Scientist: The target is the bacterial large ribosomal subunit protein bL21: MYAIIKTGGKQYKVEEKDSIFVEKLDAQAGDTVTFDDVILVSDGSSVKVGDPVVKGASVTAKVEKQGKNKKVVTYKYKPKKHSHTKTGHRQPYTKVTIDAIKG

The starting minibinder is: SEYMRMRREFRRLMKELLRAVREGRERRARALMKRLITLALKMDDAENLNHLIYLVRRMKRGASVRMLASIIEDMIRQQ

Predicted starting complex, target first:
């Protein structure tokens, strides 16, 4: 069973037992969090597509840790203005493990 | 390979979807979109998945045949 969730302005494809890194949540390790912004749920035989969300769907997850990402290197490339620009970013994240997908 | 088989089926179903939309076969088109979404999920194909979600929403909101066909034609060219 798959779901697409939206949190912190980003979308994630998830299955039960997946570990993912999401935009920081206000939670502590060991907490259970619920994602209600479910864009899509598929059980392999049927698909529900939200507009914008699938009503009654949710994804529960356990918070594993809080952290900060490594600096993110971004490259800009344009043929006529051939340039190479690096920009570093540090972003807070929350690592979660998906417990259940309800849809 | 299994991935290549799925990719060939995806391309085939996209052409069927275009035909169904042009012929006004809305129920068939919706069924094909769901099959295509299932394939895109299995292939981990985020770009096609996002386009298919957009198509489903536009159809639910009453988008014209011309608009839907144009999006599908562009997707077929990208395969």
């Amino acid at each position: 069973m798959y779901a697409i969730i939206k949190t912190g302005g980003k979308q994630y494809k998830v299955e039960e037992k997946d570990s993912i890194f999401v935009e920081k949540l206000d939670a502590q390790a060991g907490d259970t969090v619920t994602f209600d912004d479910v864009i899509l749920v598929s059980d392999g035989s049927s698909v529900k597509v939200g507009d914008p969300v699938v009503k009654g769907a949710s994804v529960t997850a356990k918070v594993e840790k809080q952290g900060k990402n490594k600096k993110v290197v971004t490259y800009k490339y344009k043929p006529k203005k051939h340039s190479h620009t690096k920009t570093g970013h540090r972003q807070p994240y929350t690592k979660v493990t998906i417990d259940a997908i309800k849809g | 390979s299994e991935y290549m088989r799925m990719r060939r089926e995806f391309r085939r179903l996209m052409k069927e979807l275009l035909r169904a939309v042009r012929e006004g076969r809305e129920r068939r088109a919706r069924a094909l979109m769901k099959r295509l979404i299932t394939l895109a999920l299995k292939m981990d194909d985020a770009e096609n998945l996002n386009h298919l979600i957009y198509l489903v929403r536009r159809m639910k909101r009453g988008a014209s045949v011309r608009m839907l066909a144009s999006i599908i034609e562009d997707m077929i060219r990208q395969q």

All structures and effects on binding here are computed predictions, not laboratory measurements.

What happens with L41D in the binder?

Colleague: L41, in helix 2, rests against the target's Y2 and K13 and makes a backbone hydrogen bond to K13. Aspartate is predicted to impair binding severely, leaving no reliable placement for the binder. A short, charged side chain probably cannot replace leucine against an aromatic ring and lysine's hydrocarbon stem. The starting design remains the template, the best design so far, on which each variant is built.

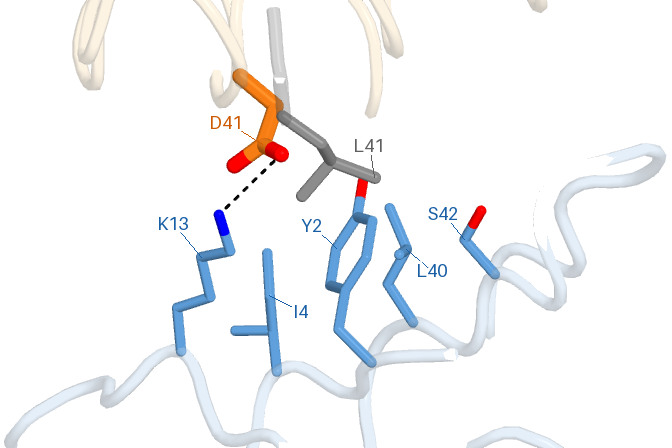
Binder substitution L41D is shown near target Y2 and K13, with the old side chain gray, the new one orange and target residues blue. These views use one predicted model apiece and draw its polar contacts as dashes; some don't hold up in repeat predictions, and the text doesn't count them.

Scientist: What about D44V together with N50Y?

Colleague: The binder's loop residue D44 forms a salt bridge with target K13, while its N50, in helix 3, grazes target Q11. Computed binding goes down sharply, and the complex has no dependable arrangement. Valine cannot keep the charge pair, but the bulky tyrosine could also be responsible.

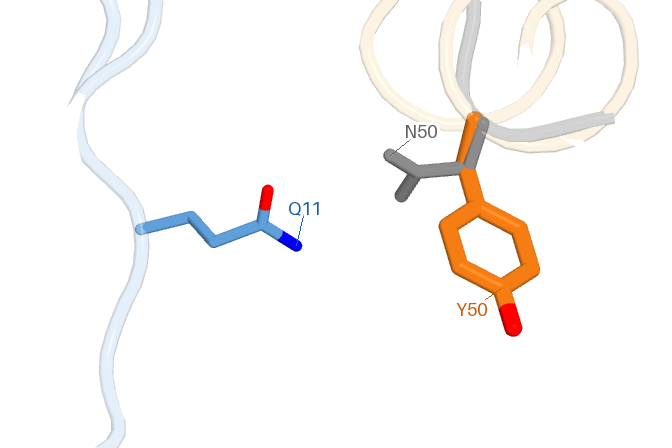
N50Y is shown near target Q11, with the variant laid onto the template's pose.

Scientist: And N50H alone?

Colleague: This replaces only the asparagine that brushes target Q11, and predicted binding is essentially unchanged. Histidine finds no lasting partner, which suggests that the light contact is dispensable. The template keeps N50.

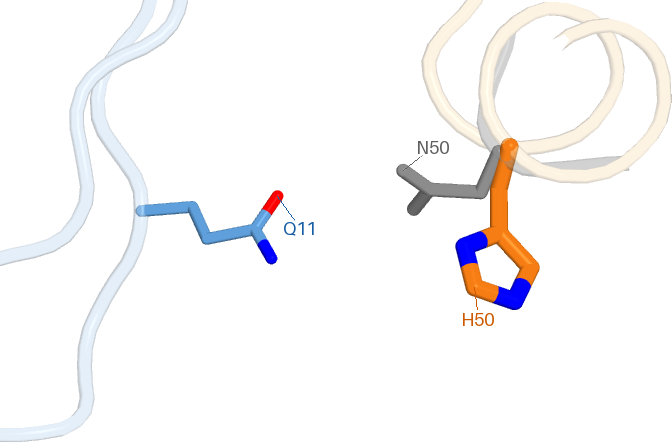
N50H is shown beside target Q11.

Scientist: How does I53M fare?

Colleague: I53, in the binder's helix 3, sits against the target's strand residues L40 and V49. Methionine is predicted to impair binding greatly, and the binder's position becomes uncertain. Both side chains are hydrophobic, so shape may be what matters: compact, branched isoleucine may fit where a longer, flexible chain does not.

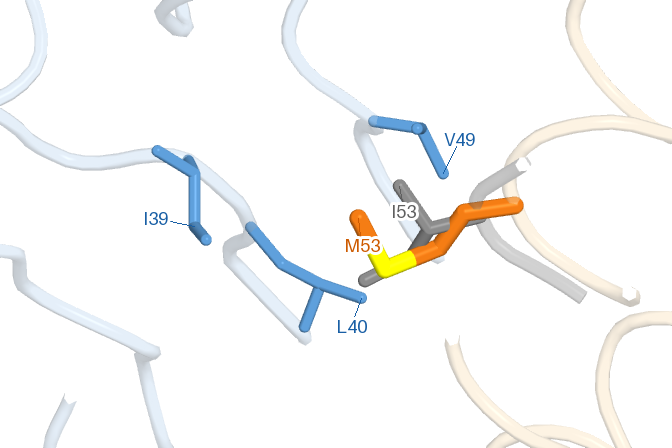
I53M is shown with target I39, L40 and V49.

Scientist: What does L41F do?

Colleague: It replaces the leucine lying against target Y2 and K13, and computed binding stays about level. Phenylalanine touches both and reaches target E15, though the backbone hydrogen bond to K13 is gone. Binder T38 also gains a hydrogen bond to target Y2. The site seems to accept a larger hydrophobic group without rewarding it, and the template retains leucine.

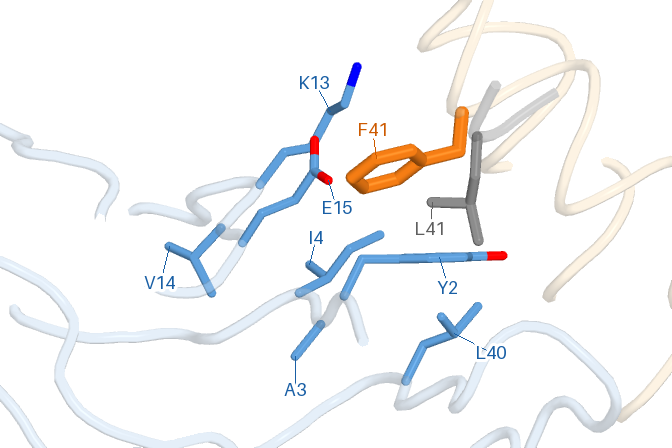
L41F is shown among target residues including Y2, K13 and E15.

Scientist: Suppose L41F comes with R61I.

Colleague: Besides the leucine at target Y2 and K13, this replaces the helix 3 arginine that forms a salt bridge with target D51. Computed binding goes down. Binder F41 and T38 make the same contacts as with L41F alone, but I61 has no stable partner, the binder shifts, and its R57 stops leaning on target D51. Since L41F alone is neutral, the lost salt bridge is the likely cause.

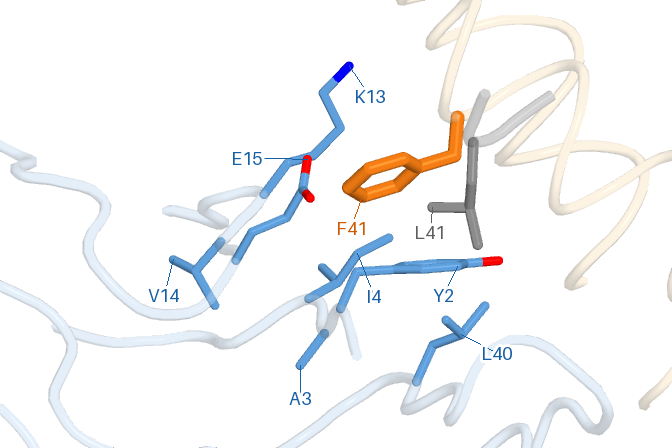
L41F in the double variant is shown near target Y2, K13 and E15.

Scientist: What comes of D44P with R57D?

Colleague: Binder D44 pairs with target K13. Binder R57, in helix 3, hydrogen bonds to the backbone of target G50 and P52 and lies against D51 in the same loop. The pair is predicted to impair binding heavily, and no trustworthy complex emerges. Proline removes a charge and constrains the backbone, while aspartate may repel target D51. Either could account for the loss.

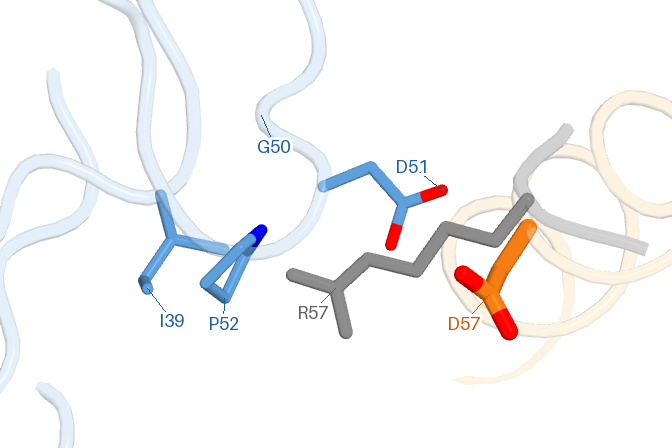
R57D is shown near target G50, D51 and P52, with the variant laid onto the template's pose.

Scientist: And R57K by itself?

Colleague: The positive charge stays where arginine grips the target's loop from G50 to P52. Computed binding goes down steeply, with no clear docking position. Charge alone appears insufficient: arginine's flat guanidinium group can donate hydrogen bonds across a wider span than lysine's single amino group.

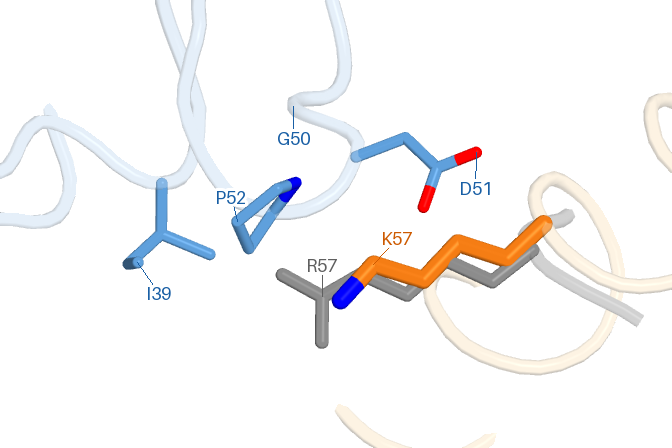
R57K is shown with target G50, D51 and P52.

Scientist: What is the effect of V65I?

Colleague: V65, in the binder's helix 4, has no persistent contact with the target. The substitution makes little difference to predicted binding and is not carried forward. Isoleucine makes no such contact either, so the extra carbon is probably too far from the interface to matter.

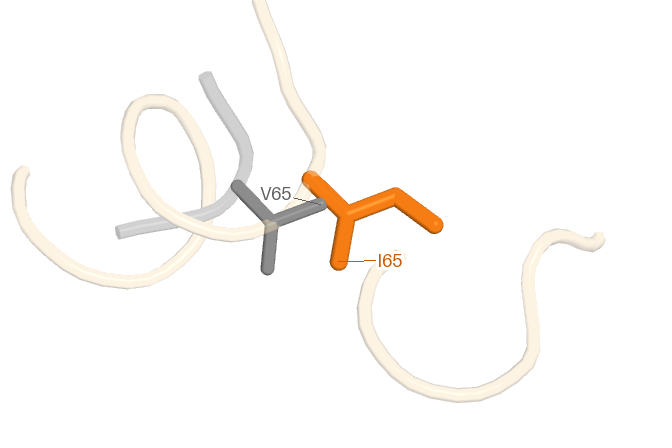
V65I is shown with no target residue close enough to draw.

Scientist: How about N50I?

Colleague: Again the starting point is the asparagine that skims target Q11. Isoleucine is predicted to impair binding. It makes no sustained contact, but neither does the tolerated histidine, so the contacts do not explain the difference.

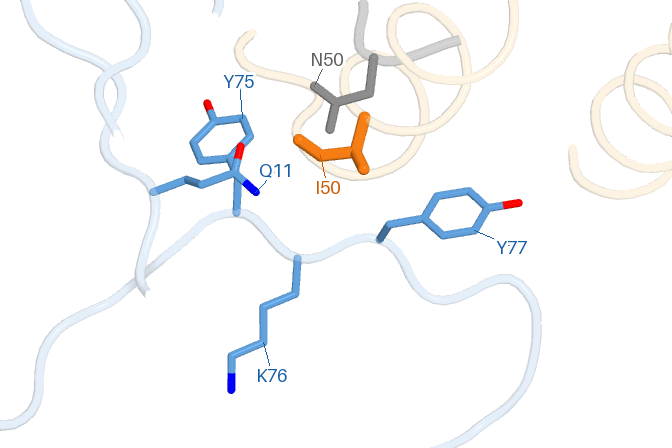
N50I is shown with target Q11, Y75, K76 and Y77.

Scientist: What happens when V56Y and R57H are combined?

Colleague: In helix 3, binder V56 touches target V49, and its neighbour R57 holds the target's loop from G50 to P52. Computed binding goes down. Tyrosine still meets V49, and histidine keeps the G50 hydrogen bond and D51 contact but misses P52. Binder K60 loses its hydrogen bond to the target's V49 backbone, although binder L41 gains contacts with target I4 and L40. The lost hydrogen bonds may outweigh that gain, but neither substitution can be singled out.

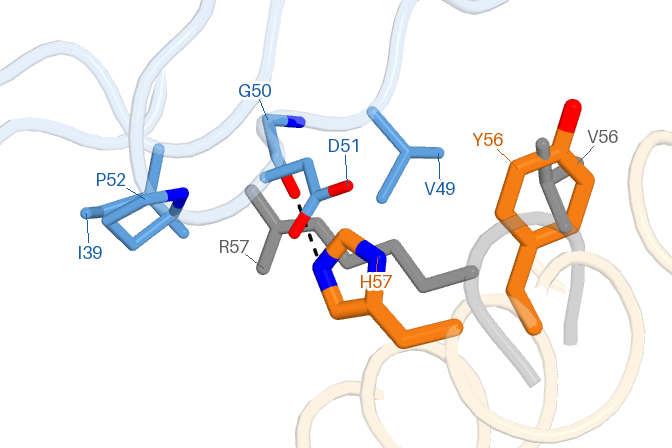
V56Y and R57H are shown with target V49, G50, D51 and P52.

Scientist: And K34R with R57I?

Colleague: Binder K34, in helix 2, only brushes target V47, while binder R57 bonds to the backbone of target G50 and P52. This variant is predicted to impair binding. R34 remains as marginal as lysine, and I57 merely grazes target V49, G50 and D51. Isoleucine's side chain cannot form hydrogen bonds, a plausible cause, though K34R may contribute.

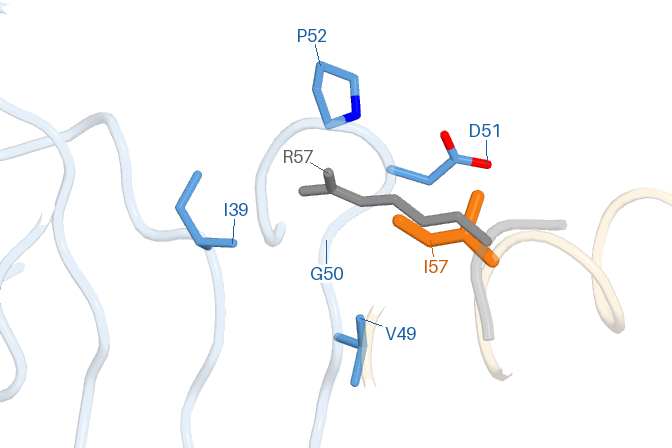
R57I is shown near target V49, G50, D51 and P52.

Scientist: What does R61Y give?

Colleague: Binder R61 supplies the salt bridge to target D51. With tyrosine, computed binding goes far down, and the binder cannot be placed with confidence. A neutral ring cannot replace the charge pair, which fits the result with R61I, although the contacts leave it unclear why this loss is larger.

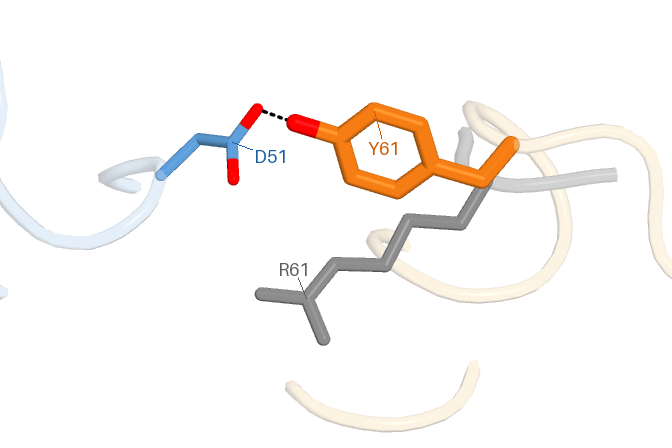
R61Y is shown beside target D51.

Scientist: How does N50Q do alongside R57Y?

Colleague: The template's N50 lightly touches target Q11, and its R57 engages target G50, D51 and P52. Together the substitutions are predicted to impair binding severely, with no credible bound arrangement. Tyrosine probably cannot reproduce arginine's hydrogen bonds, but the glutamine's share is unknown. The template is still the starting design.

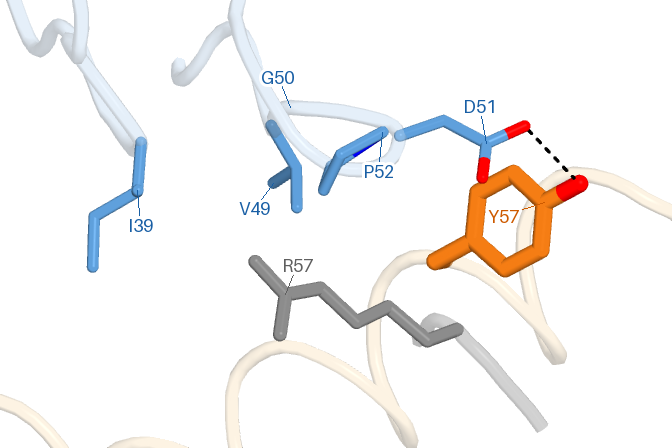
R57Y is shown with target V49, G50, D51 and P52.

Scientist: What about T38I with E47Y?

Colleague: Binder T38, in helix 2, makes glancing contact with target S42, G44 and V47, while binder E47, in helix 3, has no regular partner on the target. The pair is predicted to improve binding, and this variant becomes the template. I38 nestles against target G44, S45 and V47, whereas binder Y47 makes no lasting contact and binder K60 loses its bond to the target's V49 backbone. The larger, nonpolar isoleucine plausibly fills the space beside this loop better, though an indirect contribution from E47Y remains possible.

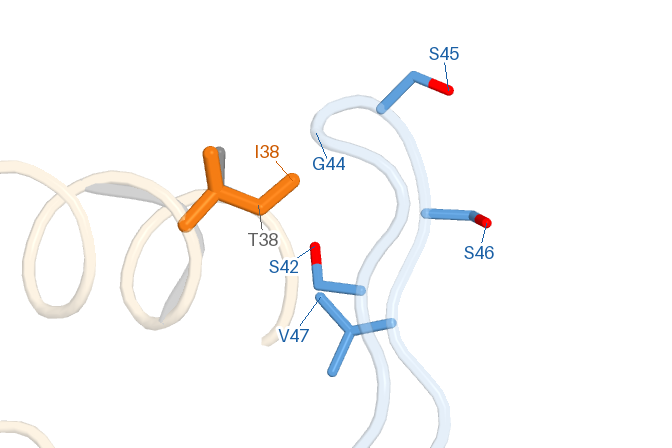
T38I is shown with target S42, G44, S45 and V47.

Scientist: On that template, what does I38S do?

Colleague: It replaces the isoleucine seated against target G44, S45 and V47, and computed binding goes down. Serine only skims target S42 and V47. Because binder Y47 is still present, this isolates position 38 and suggests that nonpolar bulk matters there. The template keeps I38.

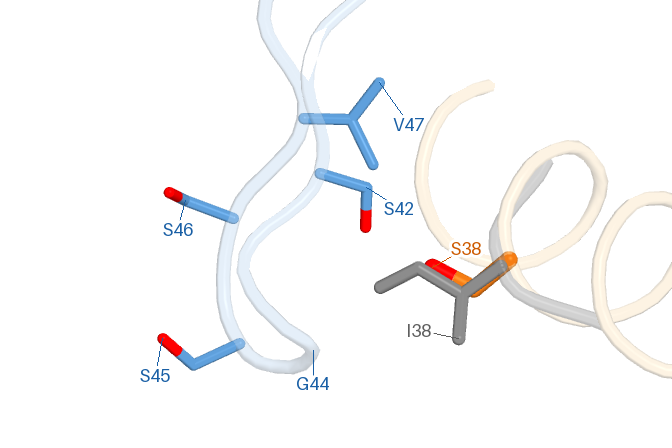
I38S is shown near target S42, G44, S45 and V47.

Scientist: And K34Y together with I38T?

Colleague: Binder K34 just reaches target V47, and binder I38 covers target G44, S45 and V47. The combination is predicted to impair binding greatly. Tyrosine now lies against V47, but threonine makes only faint contact with G44 and V47. Losing isoleucine's fit probably contributes, and the tyrosine may carry a cost that its contacts do not reveal. Neither substitution is kept.

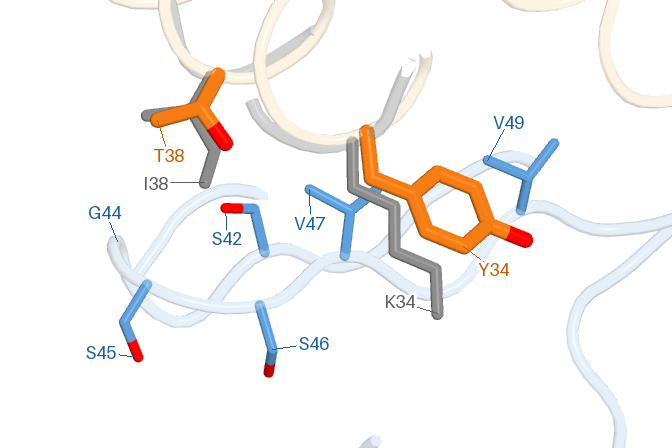
K34Y and I38T are shown with target G44, S45, V47 and V49.

Scientist: What happens with K34D?

Colleague: The template's lysine has only that slight contact with target V47. With aspartate, computed binding goes up, and the variant becomes the template. D34 settles against V47, binder R30 gains a hydrogen bond to the V47 backbone, and binder K60 regains its bond to the target's V49 backbone. Aspartate is no obvious partner for valine, so the benefit may be indirect: one helical turn from R30, its negative charge could help orient that arginine.

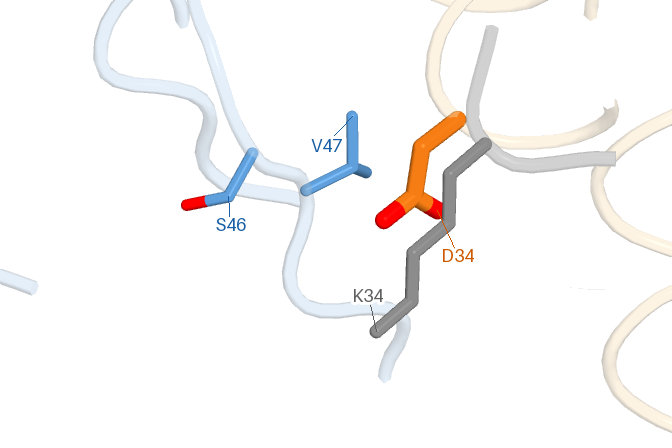
K34D is shown beside target S46 and V47.

Scientist: Which design is best overall?

Colleague: The one carrying K34D, T38I and E47Y, whose predicted binding is far better than the starting design's and whose interface is modelled with confidence. Its sequence is: SEYMRMRREFRRLMKELLRAVREGRERRARALMDRLIILALKMDDAYNLNHLIYLVRRMKRGASVRMLASIIEDMIRQQ

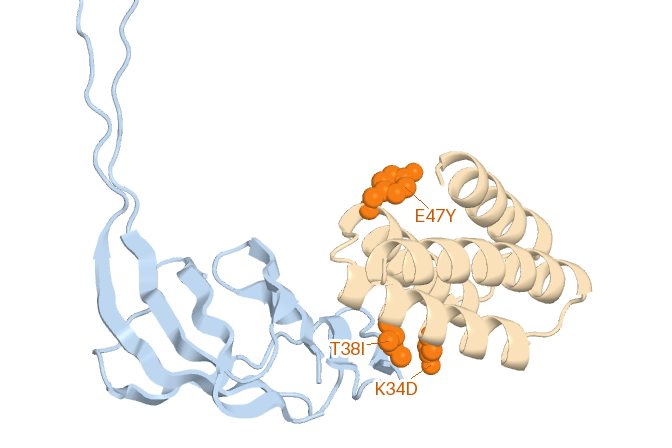
The whole final complex is shown with the target pale blue, the binder pale orange and the side chains from K34D, T38I and E47Y as orange spheres.

Scientist: So what does this target want from a binder?

Colleague: The predictions favor well-fitted hydrophobic side chains against its strands and the adjoining loop. Binder I37 and I38 meet target V47, with I38 extending to target G44 and S45. Binder I53 and V56 meet target L40 and V49, respectively. At binder position 41, leucine or phenylalanine suits target Y2 and K13.

Around these, the predictions favor specific polar partners: arginine at binder position 57 for the backbone of target G50 and P52, and arginine at 61 for target D51. Aspartate is favored at binder position 34, where it accompanies hydrogen bonds from binder R30 and K60 to the backbone of target V47 and V49. Binder D44 pairs with target K13, though no variant isolates its contribution.

They argue against aspartate at binder position 41, small polar residues at 38, isoleucine at 50, methionine at 53, and replacing R57 or R61. Even R57K is predicted to impair binding sharply, so a side chain's shape and hydrogen bonding deserve as much attention as its charge.